User: Here are the target, a septum formation-related domain-containing protein from Demequina, and a 69-residue minibinder.

Target: MKKWTLAALATTVLALSGCSLLGSGGTVEELQVTVGECVDEASVTEEGEQEIGVLPVVDCAEPHYAEVFHTVQLTDESFPADVVTQAEDACYGAFESYVGIDYAESIYYFTATYPTQGSWDNGDRQIACLLVGEVGEELTGSLKGAAE

Starting binder: QGPEPPPWLLIIRRLVEEGRLEEALRHARHWAEFYRRRAGRSELYRAYYEMFAEARRELERLVAEERAA

The two are predicted to dock like this:
Amino acid sequence: MKKWTLAALATTVLALSGCSLLGSGGTVEELQVTVGECVDEASVTEEGEQEIGVLPVVDCAEPHYAEVFHTVQLTDESFPADVVTQAEDACYGAFESYVGIDYAESIYYFTATYPTQGSWDNGDRQIACLLVGEVGEELTGSLKGAAE
Amino acid sequence: QGPEPPPWLLIIRRLVEEGRLEEALRHARHWAEFYRRRAGRSELYRAYYEMFAEARRELERLVAEERAA
């Protein structure tokens, strides 16, 4: 496989019009999470749009969408053009230490939250790394040290 | 989130570069299904779905090629 590239994956997507609906996030303080917290998925609005921003914290013993396994406070001087890459690197690098198995081998996945330009302008600096299961799966209990 | 590429696409690329095609395909299938279920919510999620679905198709072809070799 010489030059296999994900070139089709580099296609830029114009998402300009949708950004006005994404401005419903909470305060910076409400966005903050702590390693080990379990969260639900943001609720869908009455018009069928997913609310972006604050994820409800729930007891890890109860069914939940995700578990926070790492956080970073960004120190960049201005909103980083590579915020997505920074989140990927941070979460990928922290996964094995928390779960106990290499990410590629795990049956779990991660996603993340990270600042937008709008939340950055309001002081948001947080990357939050979130453990999730298979699509449609609810988690119960903590995955710290699960090693699977 | 903003107009940036889907967050997990670069991880799939990393797995491919490491020769972990089966793991890369499993991740592409996961995220394609994740965004497929959400594609009706916004143009951004639909675009993410299309990107991961393309990655899935390419990886299915590469895995099949490797098995045939």

Where do they meet?

Model: The binder's first helix lies against target Val84, Glu88, Tyr92 and the Phe110–Ala112 strand. Its second covers target Tyr103, Ala104, Tyr109 and Val135, and the loop between them pairs with target Asp102 and Glu105. All structures and binding effects here are computed, not measured. Each mutant is compared with the parent, the best binder so far.

User: Binder His30 touches target Tyr109, Glu134 and Val135, Arg37 touches target Val135, and Leu62 has no partner. True or false: His30→Val, Arg37→Ile and Leu62→Lys would cost predicted binding.

Model: True, and heavily. No reliable complex emerges. Two shortened side chains may leave target Val135 poorly covered, though the mutations can't be separated.

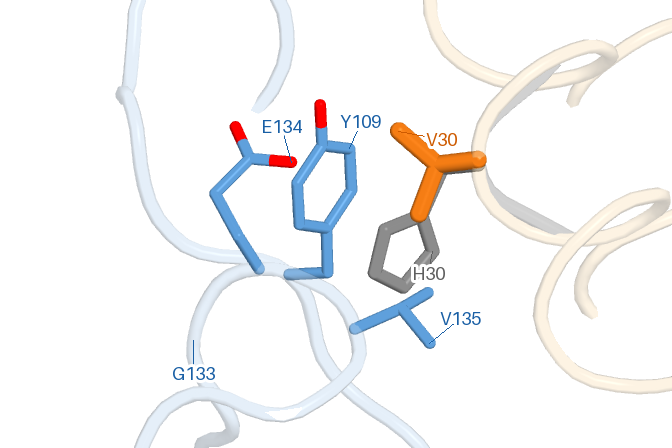
His30→Val overlaid on the parent's pose near target Tyr109 and Val135, with the old side chain gray, the new orange and target residues blue. Each close-up shows one of several predicted models, with close polar atoms joined by dashes; the description keeps to bonds found in a majority of the models.

User: Where does a mutant with Gln1→Asn, Glu33→Tyr and Glu54→Tyr land relative to the parent? Only Glu33 contacts the target, at Val135.

Model: Far below it, with no dependable placement predicted. A bulky ring at 33 might crowd target Val135, but that is a guess.

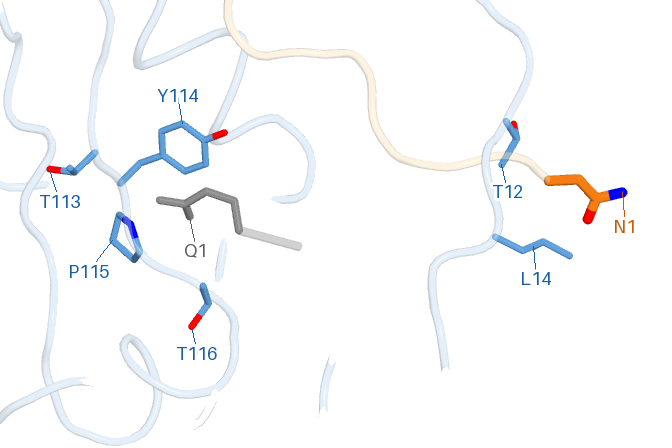
Gln1→Asn overlaid on the parent's pose near target Tyr114 and Pro115.

User: Is a mutant with Pro3→Met, Pro7→Phe and Glu65→Val predicted to be a stronger binder? Of these, just Pro7 touches the target, at Val84.

Model: No, it is predicted to be much weaker, and its position is uncertain. Phenylalanine may be too large for this spot at the start of the first helix.

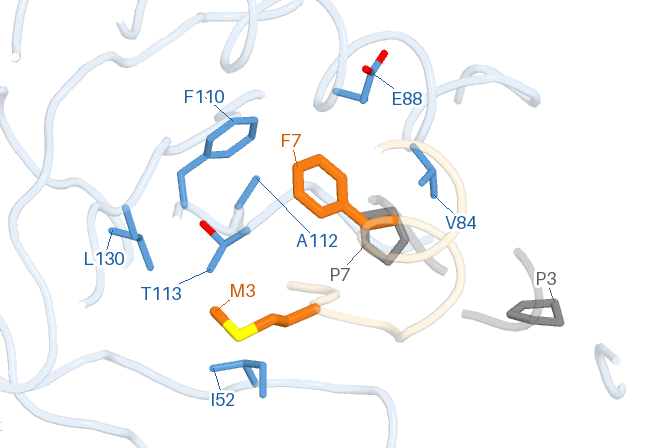
Pro7→Phe and Pro3→Met with target Val84, Glu88 and Phe110.

User: Take Pro7→Leu, Trp8→Phe and Arg57→Glu. Pro7 meets target Val84, while Trp8 lies against target Glu88 and Phe110–Ala112, its backbone hydrogen-bonding to Glu88. Arg57 has no partner. Is this mutant predicted to bind worse?

Model: No, far better in the prediction, so it becomes the parent. The binder repositions, with Leu7 against target Glu88, Thr111 and Ala112, and Phe8 against target Leu21 and Thr111. Binder Ile11 leaves target Tyr92 and binder Trp31 leaves target Phe110, but binder Glu4 gains hydrogen bonds to the target's Val83–Thr85 backbone. Leucine plausibly fills space that tryptophan vacates, though no single mutation can take the credit.

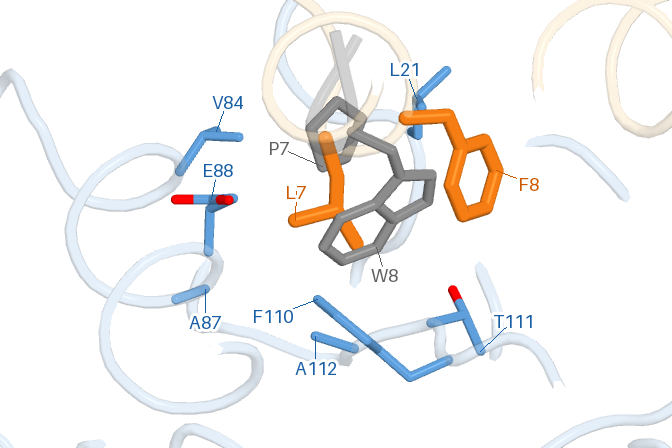
Trp8→Phe and Pro7→Leu with target Leu21, Glu88, Thr111 and Ala112.

User: Binder His27 hydrogen-bonds to target Tyr103 and touches Tyr109. His30 sits by target Tyr109, Glu134 and Val135, and Ala55 grazes target Leu9. True or false: His27→Val, His30→Trp and Ala55→Ser would cost predicted binding.

Model: True, a great deal, and no trustworthy pose remains. Valine's side chain cannot hydrogen-bond, and tryptophan may overfill the space at 30.

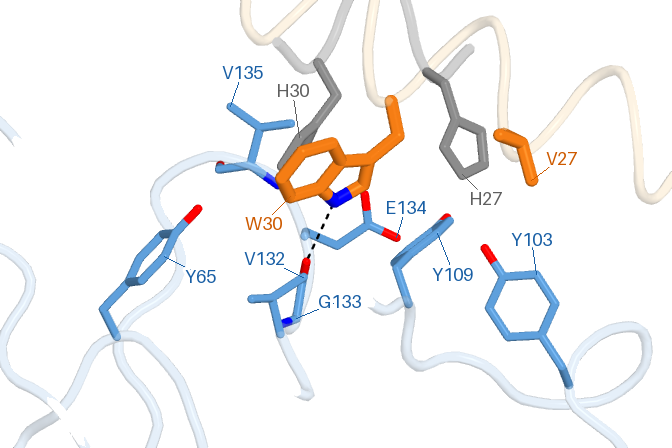
His30→Trp and His27→Val with target Tyr103, Tyr109 and Val135.

User: Where does Ile11→Val with His27→Arg and His30→Arg land? Ile11 rests on target Glu88 and Phe110, and both histidines meet target Tyr109.

Model: Far below the parent, with no convincing complex predicted. Although the target is acidic, long charged chains may fit its tyrosines less well than compact rings do. Valine also trims nonpolar bulk at 11.

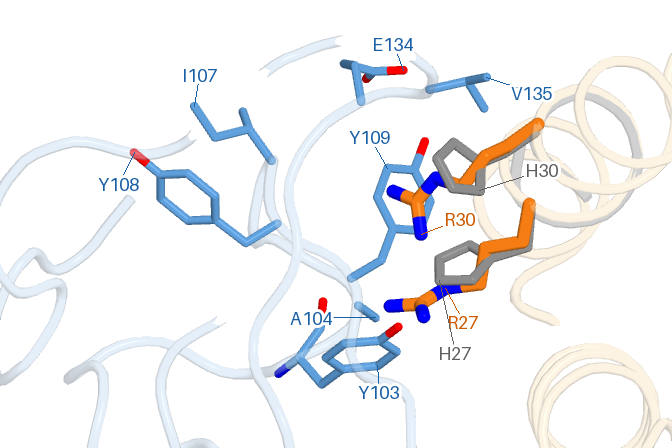
His30→Arg and His27→Arg overlaid on the parent's pose near target Tyr103, Tyr109 and Glu134.

User: Are Leu7→Met, His27→Asn and Tyr35→Lys expected to give a stronger binder? Leu7 contacts target Glu88, Thr111 and Ala112, His27 bonds to target Tyr103, and Tyr35 brushes target Leu21.

Model: No, it is predicted to be weaker. Asn27 keeps the hydrogen bond, Met7 additionally reaches target Val84 and Phe110, and both Met7 and Lys35 hydrogen-bond with target Glu47. These contacts don't explain the loss.

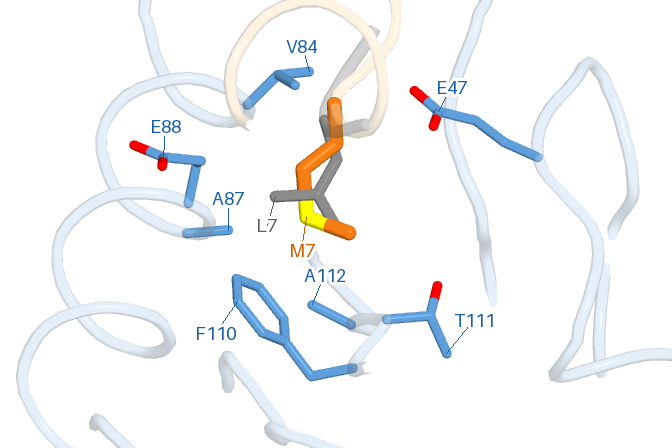
Leu7→Met with target Glu47, Val84, Glu88 and Phe110.

User: Is a mutant with His30→Phe, Tyr45→Phe and Glu66→Lys expected to bind worse? His30 touches target Tyr109, Glu134 and Val135, Tyr45 hydrogen-bonds to the backbone of target Gln50, and Glu66 is free.

Model: Yes, much worse in the model. Phe30 keeps the same neighbors, but Phe45 loses its contact, and the binder moves, breaking Glu4's bonds to target Val83 and Val84. Losing histidine's polar nitrogens or tyrosine's hydroxyl could be responsible.

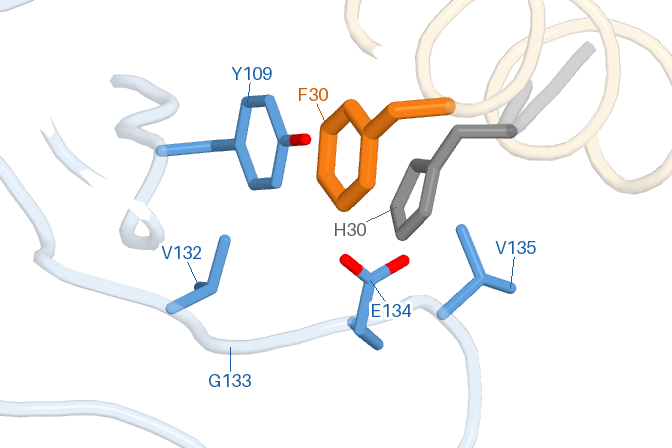
His30→Phe with target Tyr109, Glu134 and Val135.

User: Binder Arg41 grazes target Glu49, Tyr48 grazes target Leu16, Gly18 and Ser20, and Glu58 grazes target Thr5. True or false: Arg41→Met, Tyr48→Gln and Glu58→Asp would cost predicted binding.

Model: False; it gains predicted binding and becomes the parent. The binder settles differently, with Gln48 skimming target Leu16 and Ser17, and Met41 and Asp58 making no lasting contact. Such light contacts offer no clear reason for the gain.

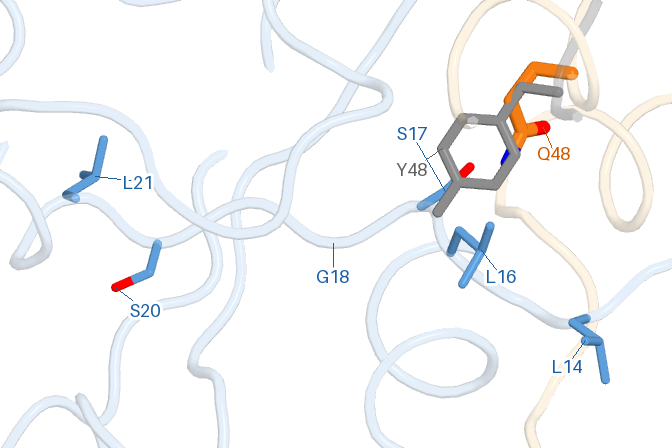
Tyr48→Gln with target Leu16, Ser17, Gly18 and Ser20.

User: Where does Ile11→Met with Asp58→Glu and Leu59→Ala land? Only Ile11 engages the target, at Glu88 and Phe110.

Model: Far below the parent, by prediction. Met11 meets target Tyr103 instead, and the displaced binder loses Glu4's hold on target Asp82–Val84. Given the earlier valine mutant, isoleucine's particular size and branching may matter, although neither substitution came alone.

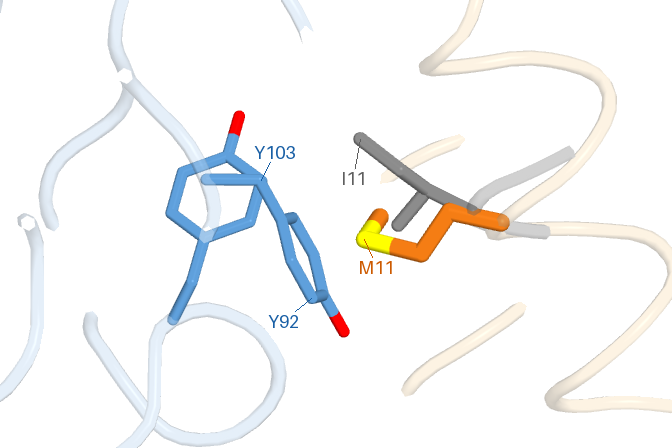
Ile11→Met near target Tyr92 and Tyr103, with the parent overlaid on the new pose.

User: Are Glu17→Arg, Arg20→Pro and Phe34→Lys predicted to make a stronger binder? Glu17 is free, Arg20 forms salt bridges with target Asp102 and Glu105, and Phe34 brushes target Tyr65 and Val135.

Model: No, predicted binding is far weaker, without a credible pose. Proline cannot form those salt bridges and may distort the binder's loop, while lysine puts charge where a nonpolar ring sat.

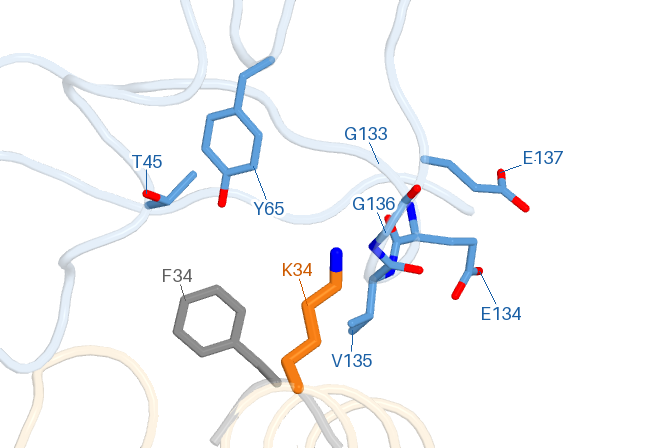
Phe34→Lys overlaid on the parent's pose near target Tyr65 and Val135.

User: Is the mutant with Arg13→Ala, Glu18→Ala and Glu33→Ala predicted to bind worse? Arg13 has no partner, Glu18 hydrogen-bonds to target Tyr92, and Glu33 leans on target Val135.

Model: Yes, worse in the model. Ala13 picks up target Leu6, but Ala18 loses the hydrogen bond and Ala33 hardly reaches Val135. Binder Arg20 also lets go of target Asp102. Alanine is probably too short to maintain these edge contacts.

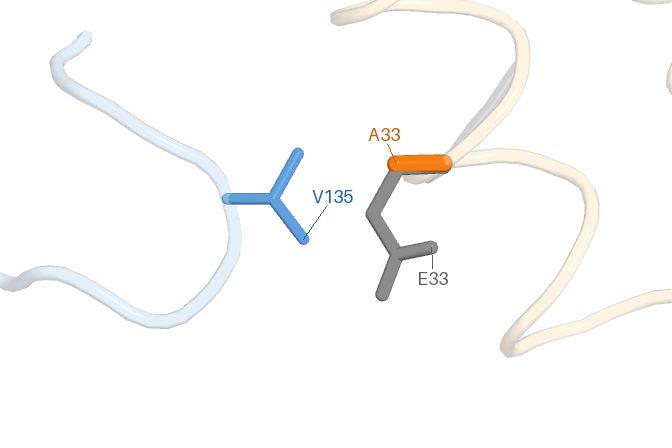
Glu33→Ala with target Val135.

User: Binder Glu23 touches target Ala104, near the like-charged Glu105, while Glu17 and Leu44 have no partners. True or false: Glu17→Asp, Glu23→Tyr and Leu44→Glu would cost predicted binding.

Model: True, by a wide margin. The binder moves, Tyr23 lies against target Ala104 and Glu105, and Glu44 skims target Leu16. Removing a repulsion might have helped, so the contacts leave this unexplained.

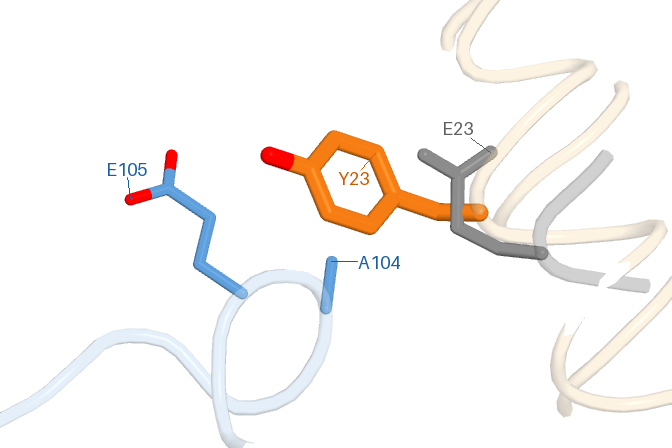
Glu23→Tyr with target Ala104 and Glu105.

User: Where does Arg13→Lys with Arg14→Lys and Tyr45→Phe land? Arg13 is free, Arg14 forms salt bridges with target Glu88 and Asp89 and rests on Tyr92, and Tyr45 now just brushes target Gly48.

Model: Far below the parent in predicted binding. None of the new residues holds the target, and the shifted binder loses Glu4's contacts with target Asp82–Val84. Lysine keeps the charge, but probably cannot span two carboxylates as arginine's broad guanidinium does.

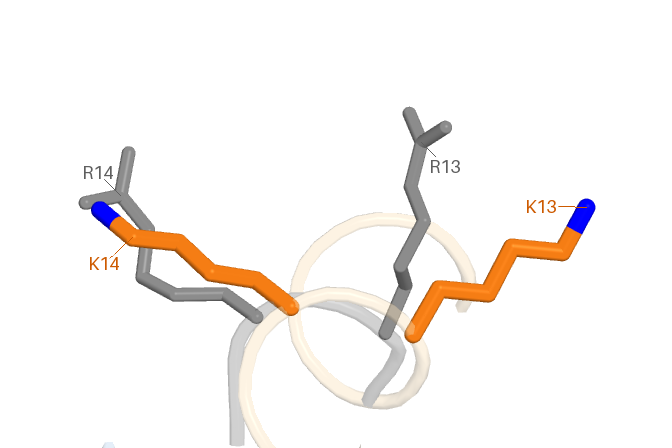
Arg14→Lys and Arg13→Lys, with the parent overlaid on the new pose and no target residue close enough to draw.

User: Are Phe8→Leu, Arg13→Glu and Glu33→Asn expected to give a stronger binder? Phe8 touches target Thr111, Glu33 touches target Val135, and Arg13 touches no target residue.

Model: No, a much weaker one is predicted. Leu8 and Asn33 keep those partners and Glu13 meets target Leu6, yet the binder slides and Glu4 again leaves target Asp82–Val84. An aromatic ring at 8 may help set the helix's position.

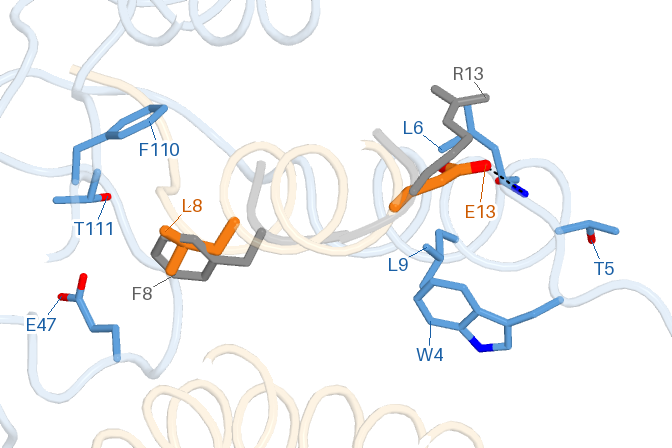
Phe8→Leu and Arg13→Glu with target Leu6, Phe110 and Thr111.

User: Is a mutant with Glu4→Asn, Ala55→Met and Leu59→Phe expected to bind worse? Glu4 hydrogen-bonds to the target's Val83–Thr85 backbone and Thr85 side chain; the other two have no steady partners.

Model: Yes, far worse by prediction. The binder reorients and Asn4 bonds to target Tyr114 instead, while Met55 and Phe59 stay clear. A carboxylate suits the exposed backbone NH groups at the start of a helix, and shorter, neutral asparagine likely cannot replace it.

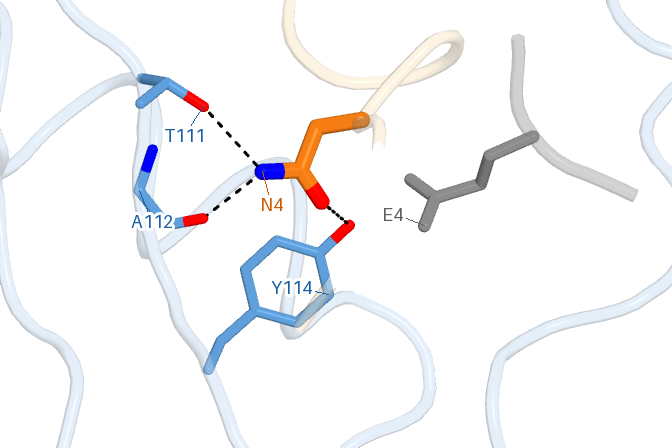
Glu4→Asn near target Ala112 and Tyr114, with the parent overlaid on the new pose.

User: Which design is best overall?

Model: The one carrying Pro7→Leu, Trp8→Phe, Arg41→Met, Tyr48→Gln, Arg57→Glu and Glu58→Asp. It is predicted to bind far better than the starting binder, with a confidently modelled interface.

Its sequence: QGPEPPLFLLIIRRLVEEGRLEEALRHARHWAEFYRRRAGMSELYRAQYEMFAEAREDLERLVAEERAA

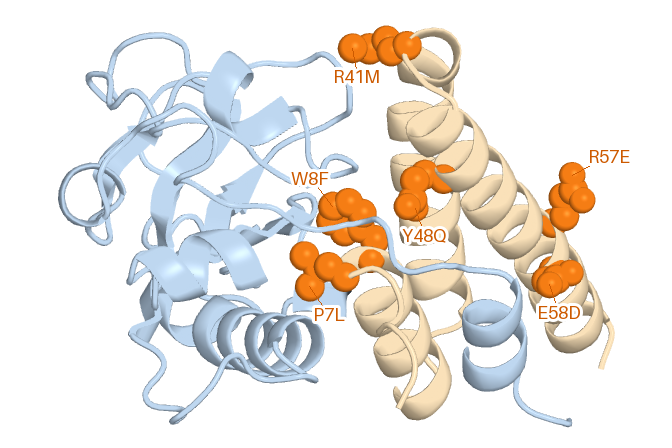
The final complex, with the target pale blue, the binder pale orange and the side chains that differ from the start as orange spheres.

User: What does this target want from a binder?

Model: Mutations came in threes, so individual preferences are inferred. The predictions favor glutamate at binder position 4, capping the target helix at Val83–Thr85, followed by nonpolar Leu7, Phe8 and Ile11 against target Glu88 and the Phe110–Ala112 strand. They favor arginine at 14 for target Glu88 and Asp89, and at 20 for target Asp102 and Glu105, with Glu18 bonding to target Tyr92.

On the second helix, they favor compact, polar His27 and His30 around target Tyr109, and the long Glu33 and Arg37 over target Val135. Binder Arg26, never mutated, hydrogen-bonds to target Ala104, Ser106 and Tyr109.

They argue against replacing either histidine, putting aromatic rings at 7, 23 or 33, substituting lysine for Arg14, and making changes that pull Glu4 away from the target's helix.